The target is a DUF1844 domain-containing protein from Gammaproteobacteria.

Target sequence: MAQLQLSTQLISQVCETLEQNDAGAADPGIASQYLSAIIGFLLGQQNMPLSQKEEILEELGAFALHVVKDVEQQRQQQSARPAAPPQEAFGIWKPGMS

Starting minibinder: SPSYADLSPSERERLDGYADSAETLLYRMARRGLISEEEKNEALRRVEEIREAGDIDGMANLELSIIAESIRRRQAAQ

Backbone model:
């Protein structure tokens, strides 16, 4: 079964690439719009019925929601400490830290 | 090494969230004929191994890997 790896370095490199294309993508909302469009293009190119592509989008969305909840919990835990510098935009995932 | 029992309640919730989604996806794949019952049961055993180890990052990676396999199997079925 294939394994995927996510790292803070990969997240930073992707975000830097988006910013090189459009400086406005420094805003996570705009970056998220680009990434959503990219997901749609990649999935639309797959050789499968539309209904299966819709199911895959649901699966990807459920996973993304779990990541959102993880980031929210980490943010809440960090709010009990001294204020962090405004560089927290890339602390979404901490793979290999546990 | 950590175990499920060593996790805080919020850590268990995170781990179980990834695991429940992975299990739901495996049942769906089997229902669609994308994997065999044997393949489903082997993957379910893997989910339980990671859950017992308390490995939150490993569980998230497993869910991602199962999603990737779902895409590959649906493509191949065309």
């Amino acid at each position: 079964m294939a394994q995927l790896q996510l790292s803070t370095q990969l997240i930073s490199q992707v975000c830097e690439t988006l910013e090189q294309n459009d400086a406005g993508a420094a805003d996570p909302g705009i970056a998220s719009q680009y990434l959503s469009a990219i997901i749609g293009f990649l999935l639309g190119q797959q050789n499968m019925p539309l209904s299966q592509k819709e199911e895959i989008l649901e699966e990807l969305g459920a996973f993304a929601l779990h990541v959102v909840k993880d980031v929210e919990q980490q943010r809440q835990q960090q709010s009990a400490r001294p204020a962090a510098p405004p560089q927290e935009a890339f602390g979404i995932w901490k793979p290999g830290m546990s | 090494s950590p175990s499920y029992a060593d996790l805080s309640p919020s850590e268990r919730e995170r781990l179980d969230g990834y695991a429940d989604s992975a299990e739901t996806l495996l049942y769906r794949m089997a229902r669609r004929g994308l994997i065999s019952e044997e393949e489903k049961n082997e993957a379910l055993r893997r989910v339980e191994e990671i859950r017992e180890a308390g490995d939150i990052d490993g569980m998230a990676n497993l869910e991602l890997s199962i999603i990737a396999e779902s895409i590959r199997r649906r493509q191949a079925a065309q």

All structures and effects on binding here are a prediction model's presumably reasonable guesses, not measurements.

In the starting binder, the first parent, Tyr18 in helix 1 lies against target Phe63, His66 and Asp70 and hydrogen-bonds to Asp70. Binder Ala60 in helix 3 touches target Trp93. Is the design with Tyr18Phe and Ala60Leu worse at binding than the parent?

Prediction: Yes, it is worse. No reliable complex emerges. Losing the hydroxyl that bonds to target Asp70 may matter, but the two mutations cannot be separated.

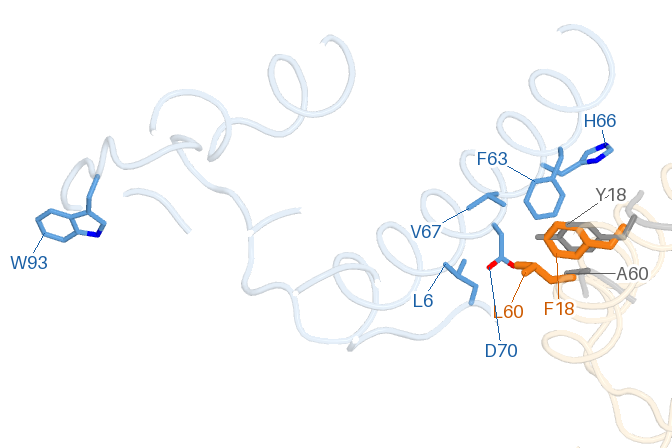
Tyr18Phe and Ala60Leu, with old side chains gray, new ones orange, and target residues including Phe63, Asp70 and Trp93 blue. Throughout, dashed lines are the polar contacts of just the one model drawn; the text counts only contacts that most of the models share.

Besides Tyr18, the parent has Ser21, hydrogen-bonded to target His66, and Leu62, which lacks a steady partner. Its Arg74, late in helix 3, touches target Met48, Gln52 and Ile56 and forms salt bridges with Glu55 and Glu59. How would Tyr18Asp, Ser21Tyr, Leu62Ile and Arg74Asn change engagement?

Prediction: They weaken it, and the binder's placement becomes uncertain. Removing a positive charge and adding a negative one probably suits this acidic surface poorly.

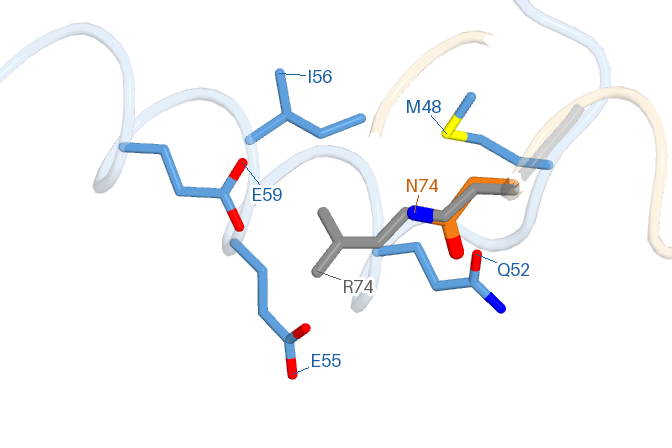
Arg74Asn laid onto the parent's pose, near target Gln52, Glu55, Ile56 and Glu59.

Binder Ile67 in helix 3 rests against target Glu59, Leu60 and Phe63. Is the Ile67His design a poorer binder than the parent?

Prediction: Yes, a poorer binder, with no dependable bound arrangement. A polar ring is probably a bad match for the target's leucine and phenylalanine.

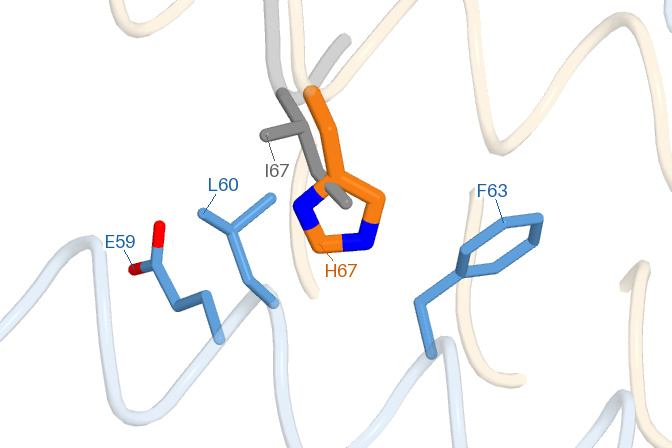
Ile67His beside target Glu59, Leu60 and Phe63.

Binder Arg28 pairs with target Glu59, and binder Leu64 touches target Leu4 and Phe63. Near the binder's end, Gln75 grazes and Gln78 contacts target Asn47 and Met48. Would Arg28Lys, Leu64Met, Gln75Ala and Gln78Asn be worth keeping?

Prediction: Yes, binding improves, and this design becomes the parent. Lys28 bridges to both target Glu55 and Glu59, while Met64 adds target Gln5 and Leu6. Ala75 and Asn78 keep the earlier neighbors. Flexible methionine may fill the hydrophobic patch better, though no single mutation can be credited.

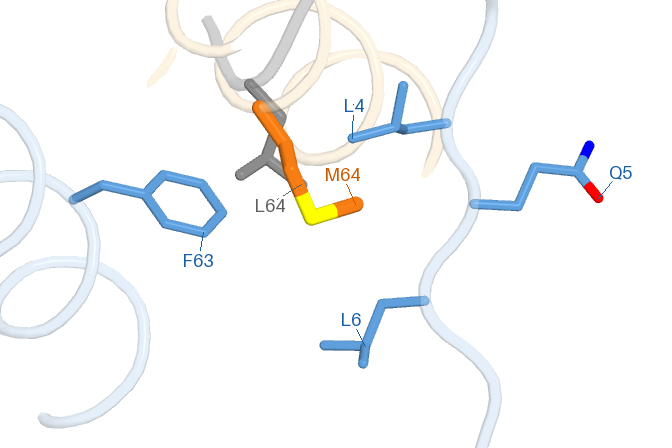
Leu64Met among target Leu4, Gln5, Leu6 and Phe63.

In this parent, Ala60 only brushes target Phe63. What's the binding verdict on Ala60Met?

Prediction: Favorable, with stronger binding, so the mutation is kept. Met60 settles against target Leu6 and Phe63, apparently spanning a gap that alanine cannot. The earlier design with leucine here also changes binder Tyr18, so it cannot show whether leucine would serve.

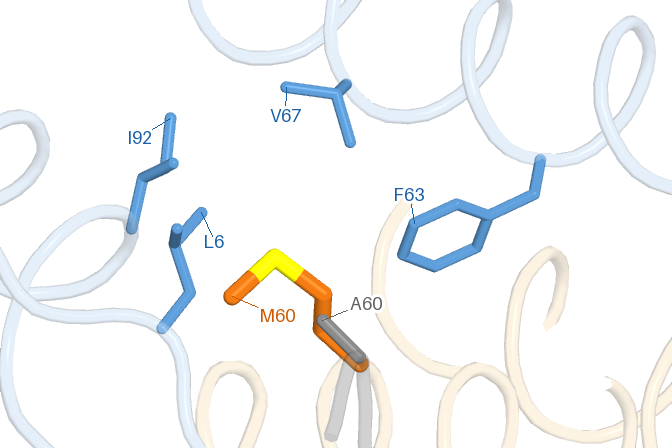
Ala60Met near target Leu6, Phe63 and Val67.

Binder Asn61 in helix 3 touches target Gln5 and hydrogen-bonds to the backbone of Leu6. Is the Asn61Thr design worse at binding than the parent?

Prediction: Yes, it is worse. Thr61 merely skims target Leu4 and Trp93, and binder Met64 and Ser65 lose some of their hold on the target's N-terminal tail. Asparagine's amide seems to pin that backbone in a way the shorter threonine cannot.

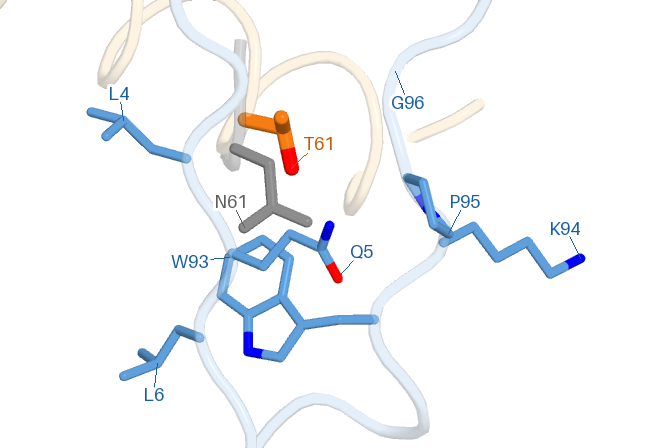
Asn61Thr with target Leu4, Gln5, Leu6 and Trp93.

Binder Ala68 in helix 3 sits against target Leu4. How would Ala68Trp change engagement?

Prediction: It weakens engagement. Trp68 touches target Ala2 as well as Leu4, so lost contacts are no explanation. The large ring may crowd a tail that lies comfortably over a methyl group.

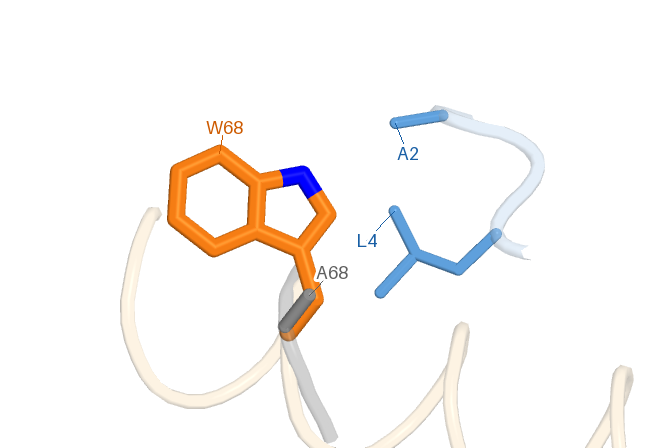
Ala68Trp beside target Ala2 and Leu4.

Binder Leu25 in helix 1 leans on target Glu59. Is the Leu25Arg design a poorer binder than the parent?

Prediction: No, it is a better binder and becomes the parent. Arg25 preserves the contact and adds a salt bridge to Glu59. Giving the carboxylate a charged partner apparently outweighs the contacts lost with target Asn47 and Met48.

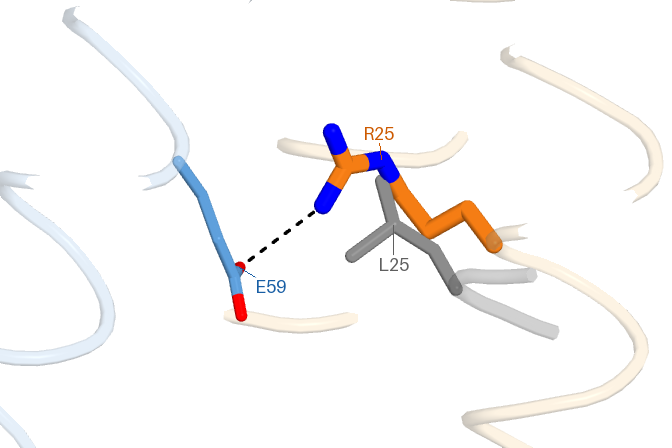
Leu25Arg next to target Glu59.

Binder Tyr18 still spans target Phe63, His66 and Asp70, hydrogen-bonding to the latter two, and binder Ile67 also meets Phe63. Would Tyr18Leu and Ile67Ser be worth keeping?

Prediction: No, binding declines sharply. Leu18 retains only packing against target His66, Ser67 hardly reaches target Leu60, and binder Met60 loses target Leu6. Both mutated positions let go of Phe63, which, with the missing hydrogen bonds, probably accounts for the drop.

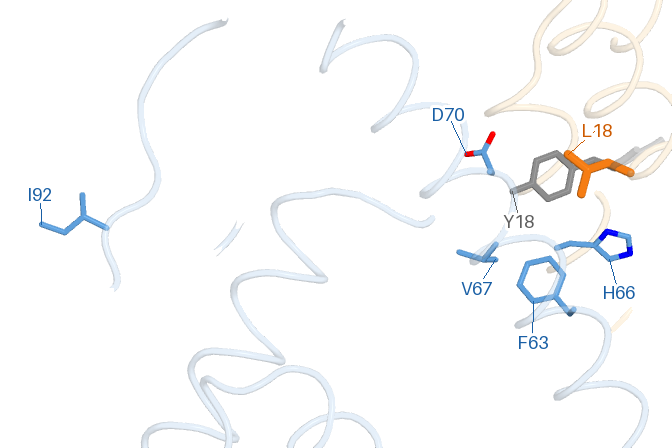
Tyr18Leu near target Phe63, His66 and Asp70.

The parent retains Ala68, whose methyl group meets target Leu4. What's the binding verdict on Ala68Tyr?

Prediction: Unfavorable, with much weaker binding. Like tryptophan, tyrosine reaches target Ala2 and Leu4. Two separate aromatic substitutions now suggest that space is tight here, and that touching more residues need not mean fitting better.

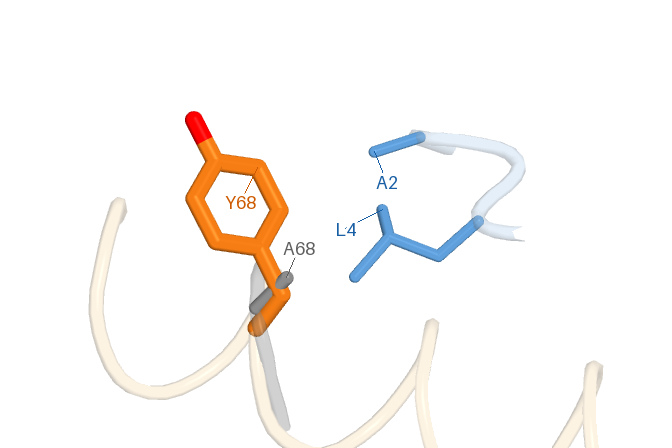
Ala68Tyr beside target Ala2 and Leu4.

Binder Arg14 in helix 1 forms a salt bridge with target Asp70 and touches Gln73 and Gln74. Binder Glu63 in helix 3 lies against target Phe63. Is the design with Arg14Lys and Glu63Lys worse at binding than the parent?

Prediction: Yes, far worse. Lys14 loses the salt bridge and target Gln74, while Lys63 still meets Phe63. Contacts gained around target Gln46 to Met48 do not compensate. Arginine's reach and forked tip may matter beyond its charge, although Lys63 could share the blame.

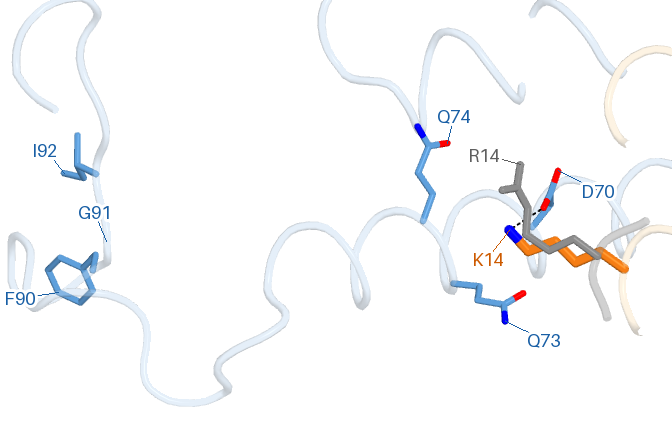
Arg14Lys with target Asp70, Gln73 and Gln74.

Binder Arg74 pairs with target Glu55 and Glu59 and rests on Ile56, while the binder's terminal Asn78 touches target Met48. How would Arg74Ser and Asn78Ala change engagement?

Prediction: They weaken it greatly. Ser74 offers only a hydrogen bond to target Gln52, and Ala78 scarcely reaches target Asn47. The lost salt bridges are the likeliest cause, though neither mutation is tested alone.

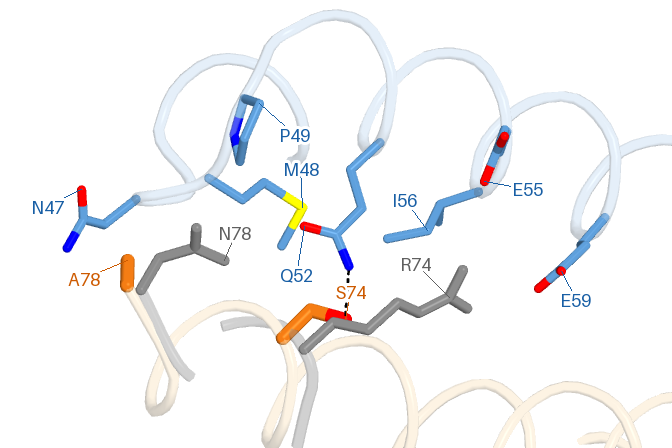
Arg74Ser and Asn78Ala near target Met48, Gln52, Glu55 and Glu59.

Binder Ser21 now makes only glancing contact with target His66, and binder Glu63 touches target Phe63. Is the design with Ser21Tyr and Glu63Thr a poorer binder than the parent?

Prediction: No, it is a better binder, and both mutations carry forward. Tyr21 lies against target Phe63 and His66 and hydrogen-bonds to the Phe63 backbone. Thr63 keeps the Phe63 contact, and binder Met60 gains target Val67. The added ring, the removal of a negative charge, or both may help. Ser21Tyr's earlier setback therefore plausibly reflects the mutations accompanying it.

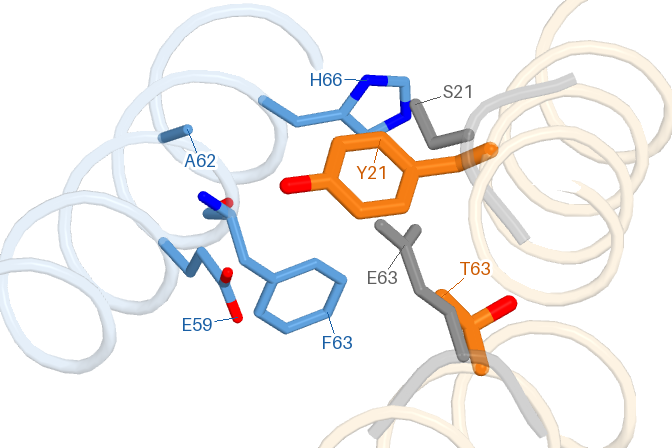
Ser21Tyr and Glu63Thr with target Glu59, Ala62, Phe63 and His66.

Binder Ala68 remains against target Leu4, and binder Asn78 touches target Met48 and hydrogen-bonds to Gln52. Would Ala68Ile and Asn78Tyr be worth keeping?

Prediction: No, binding declines steeply. Ile68 only grazes target Ala2 and Leu4. Tyr78 keeps the hydrogen bond but shifts onto target Pro49 and Gln52, and binder Arg74 loses target Ile56. Bulk at binder position 68 is again suspect, but Tyr78 may contribute.

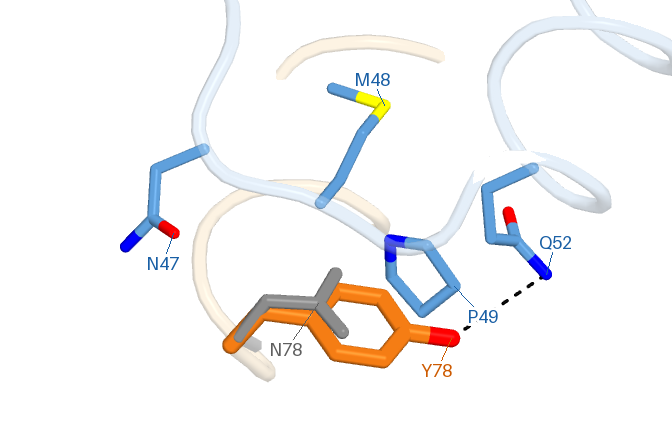
Asn78Tyr near target Met48, Pro49 and Gln52.

In helix 1, binder Tyr21 covers target Phe63 and His66, and binder Arg25 both leans on and pairs with target Glu59. What's the binding verdict on Tyr21Pro and Arg25Lys?

Prediction: Unfavorable, with weaker binding. Pro21 touches only target His66, against which binder Tyr18 no longer packs. Lys25 keeps the salt bridge without the packing. Proline removes the aromatic ring and may distort the helix, though its effect is not isolated.

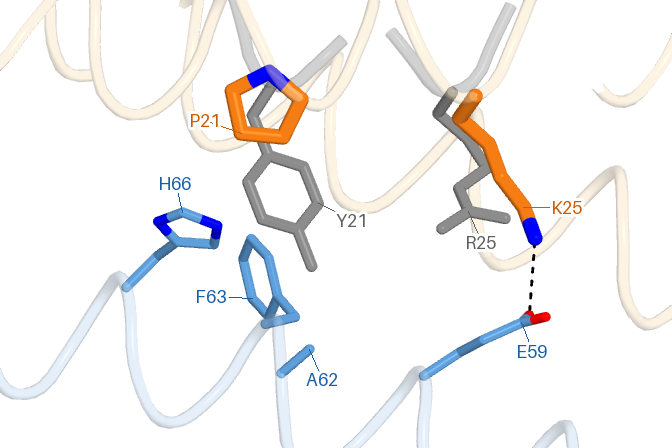
Tyr21Pro and Arg25Lys beside target Glu59, Phe63 and His66.

Binder Asp57 in helix 3 has no lasting contact with the target. Is the Asp57Ala design worse at binding than the parent?

Prediction: No, it is about equivalent, and the parent stays. Ala57 also lacks a steady partner, which probably explains why removing the charge matters little.

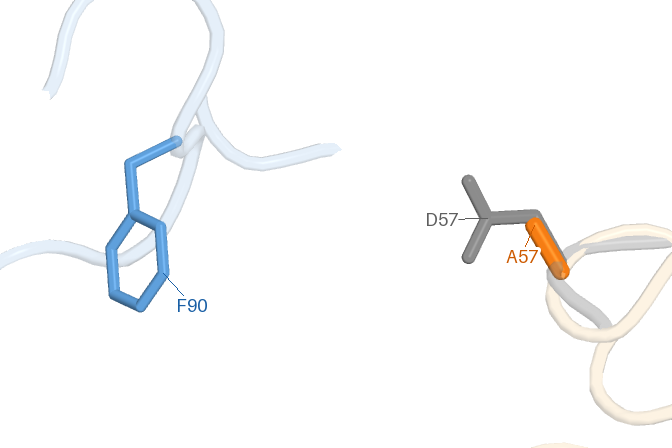
Asp57Ala with target Phe90.

The best design overall carries Ser21Tyr, Leu25Arg, Arg28Lys, Ala60Met, Glu63Thr, Leu64Met, Gln75Ala and Gln78Asn. It is predicted to bind far better than the start, with a confidently modelled interface.

Final sequence: SPSYADLSPSERERLDGYADYAETRLYKMARRGLISEEEKNEALRRVEEIREAGDIDGMMNLTMSIIAESIRRRAAAN

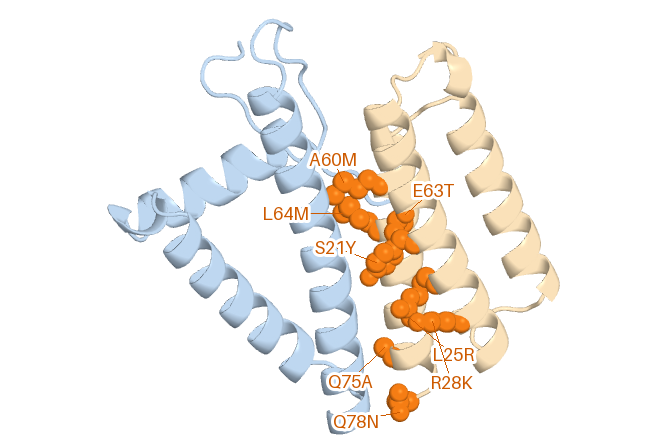
The final complex, with the target pale blue, the binder pale orange and side chains that differ from the start as orange spheres.

The predictions favor a binder that surrounds target Phe63 and the nearby Leu4 and Leu6 with nonpolar surface. On the binder, this means methionines at 60 and 64, isoleucine at 67, and tyrosines at 18 and 21 that also supply hydrogen bonds. They favor arginines facing the target's acids: binder Arg14 for target Asp70, and binder Arg25, Arg32 and Arg74 for target Glu55 and Glu59. The target's N-terminal tail is best accommodated by binder Asn61 and Ser65 bonding to its backbone, with a small Ala68 alongside.

The predictions argue against bulk at binder position 68, polar side chains at 67 and threonine at 61. Less directly, since these changes come in combinations, they also discourage replacing binder Tyr18, shortening Arg14 or Arg74, and putting proline at 21.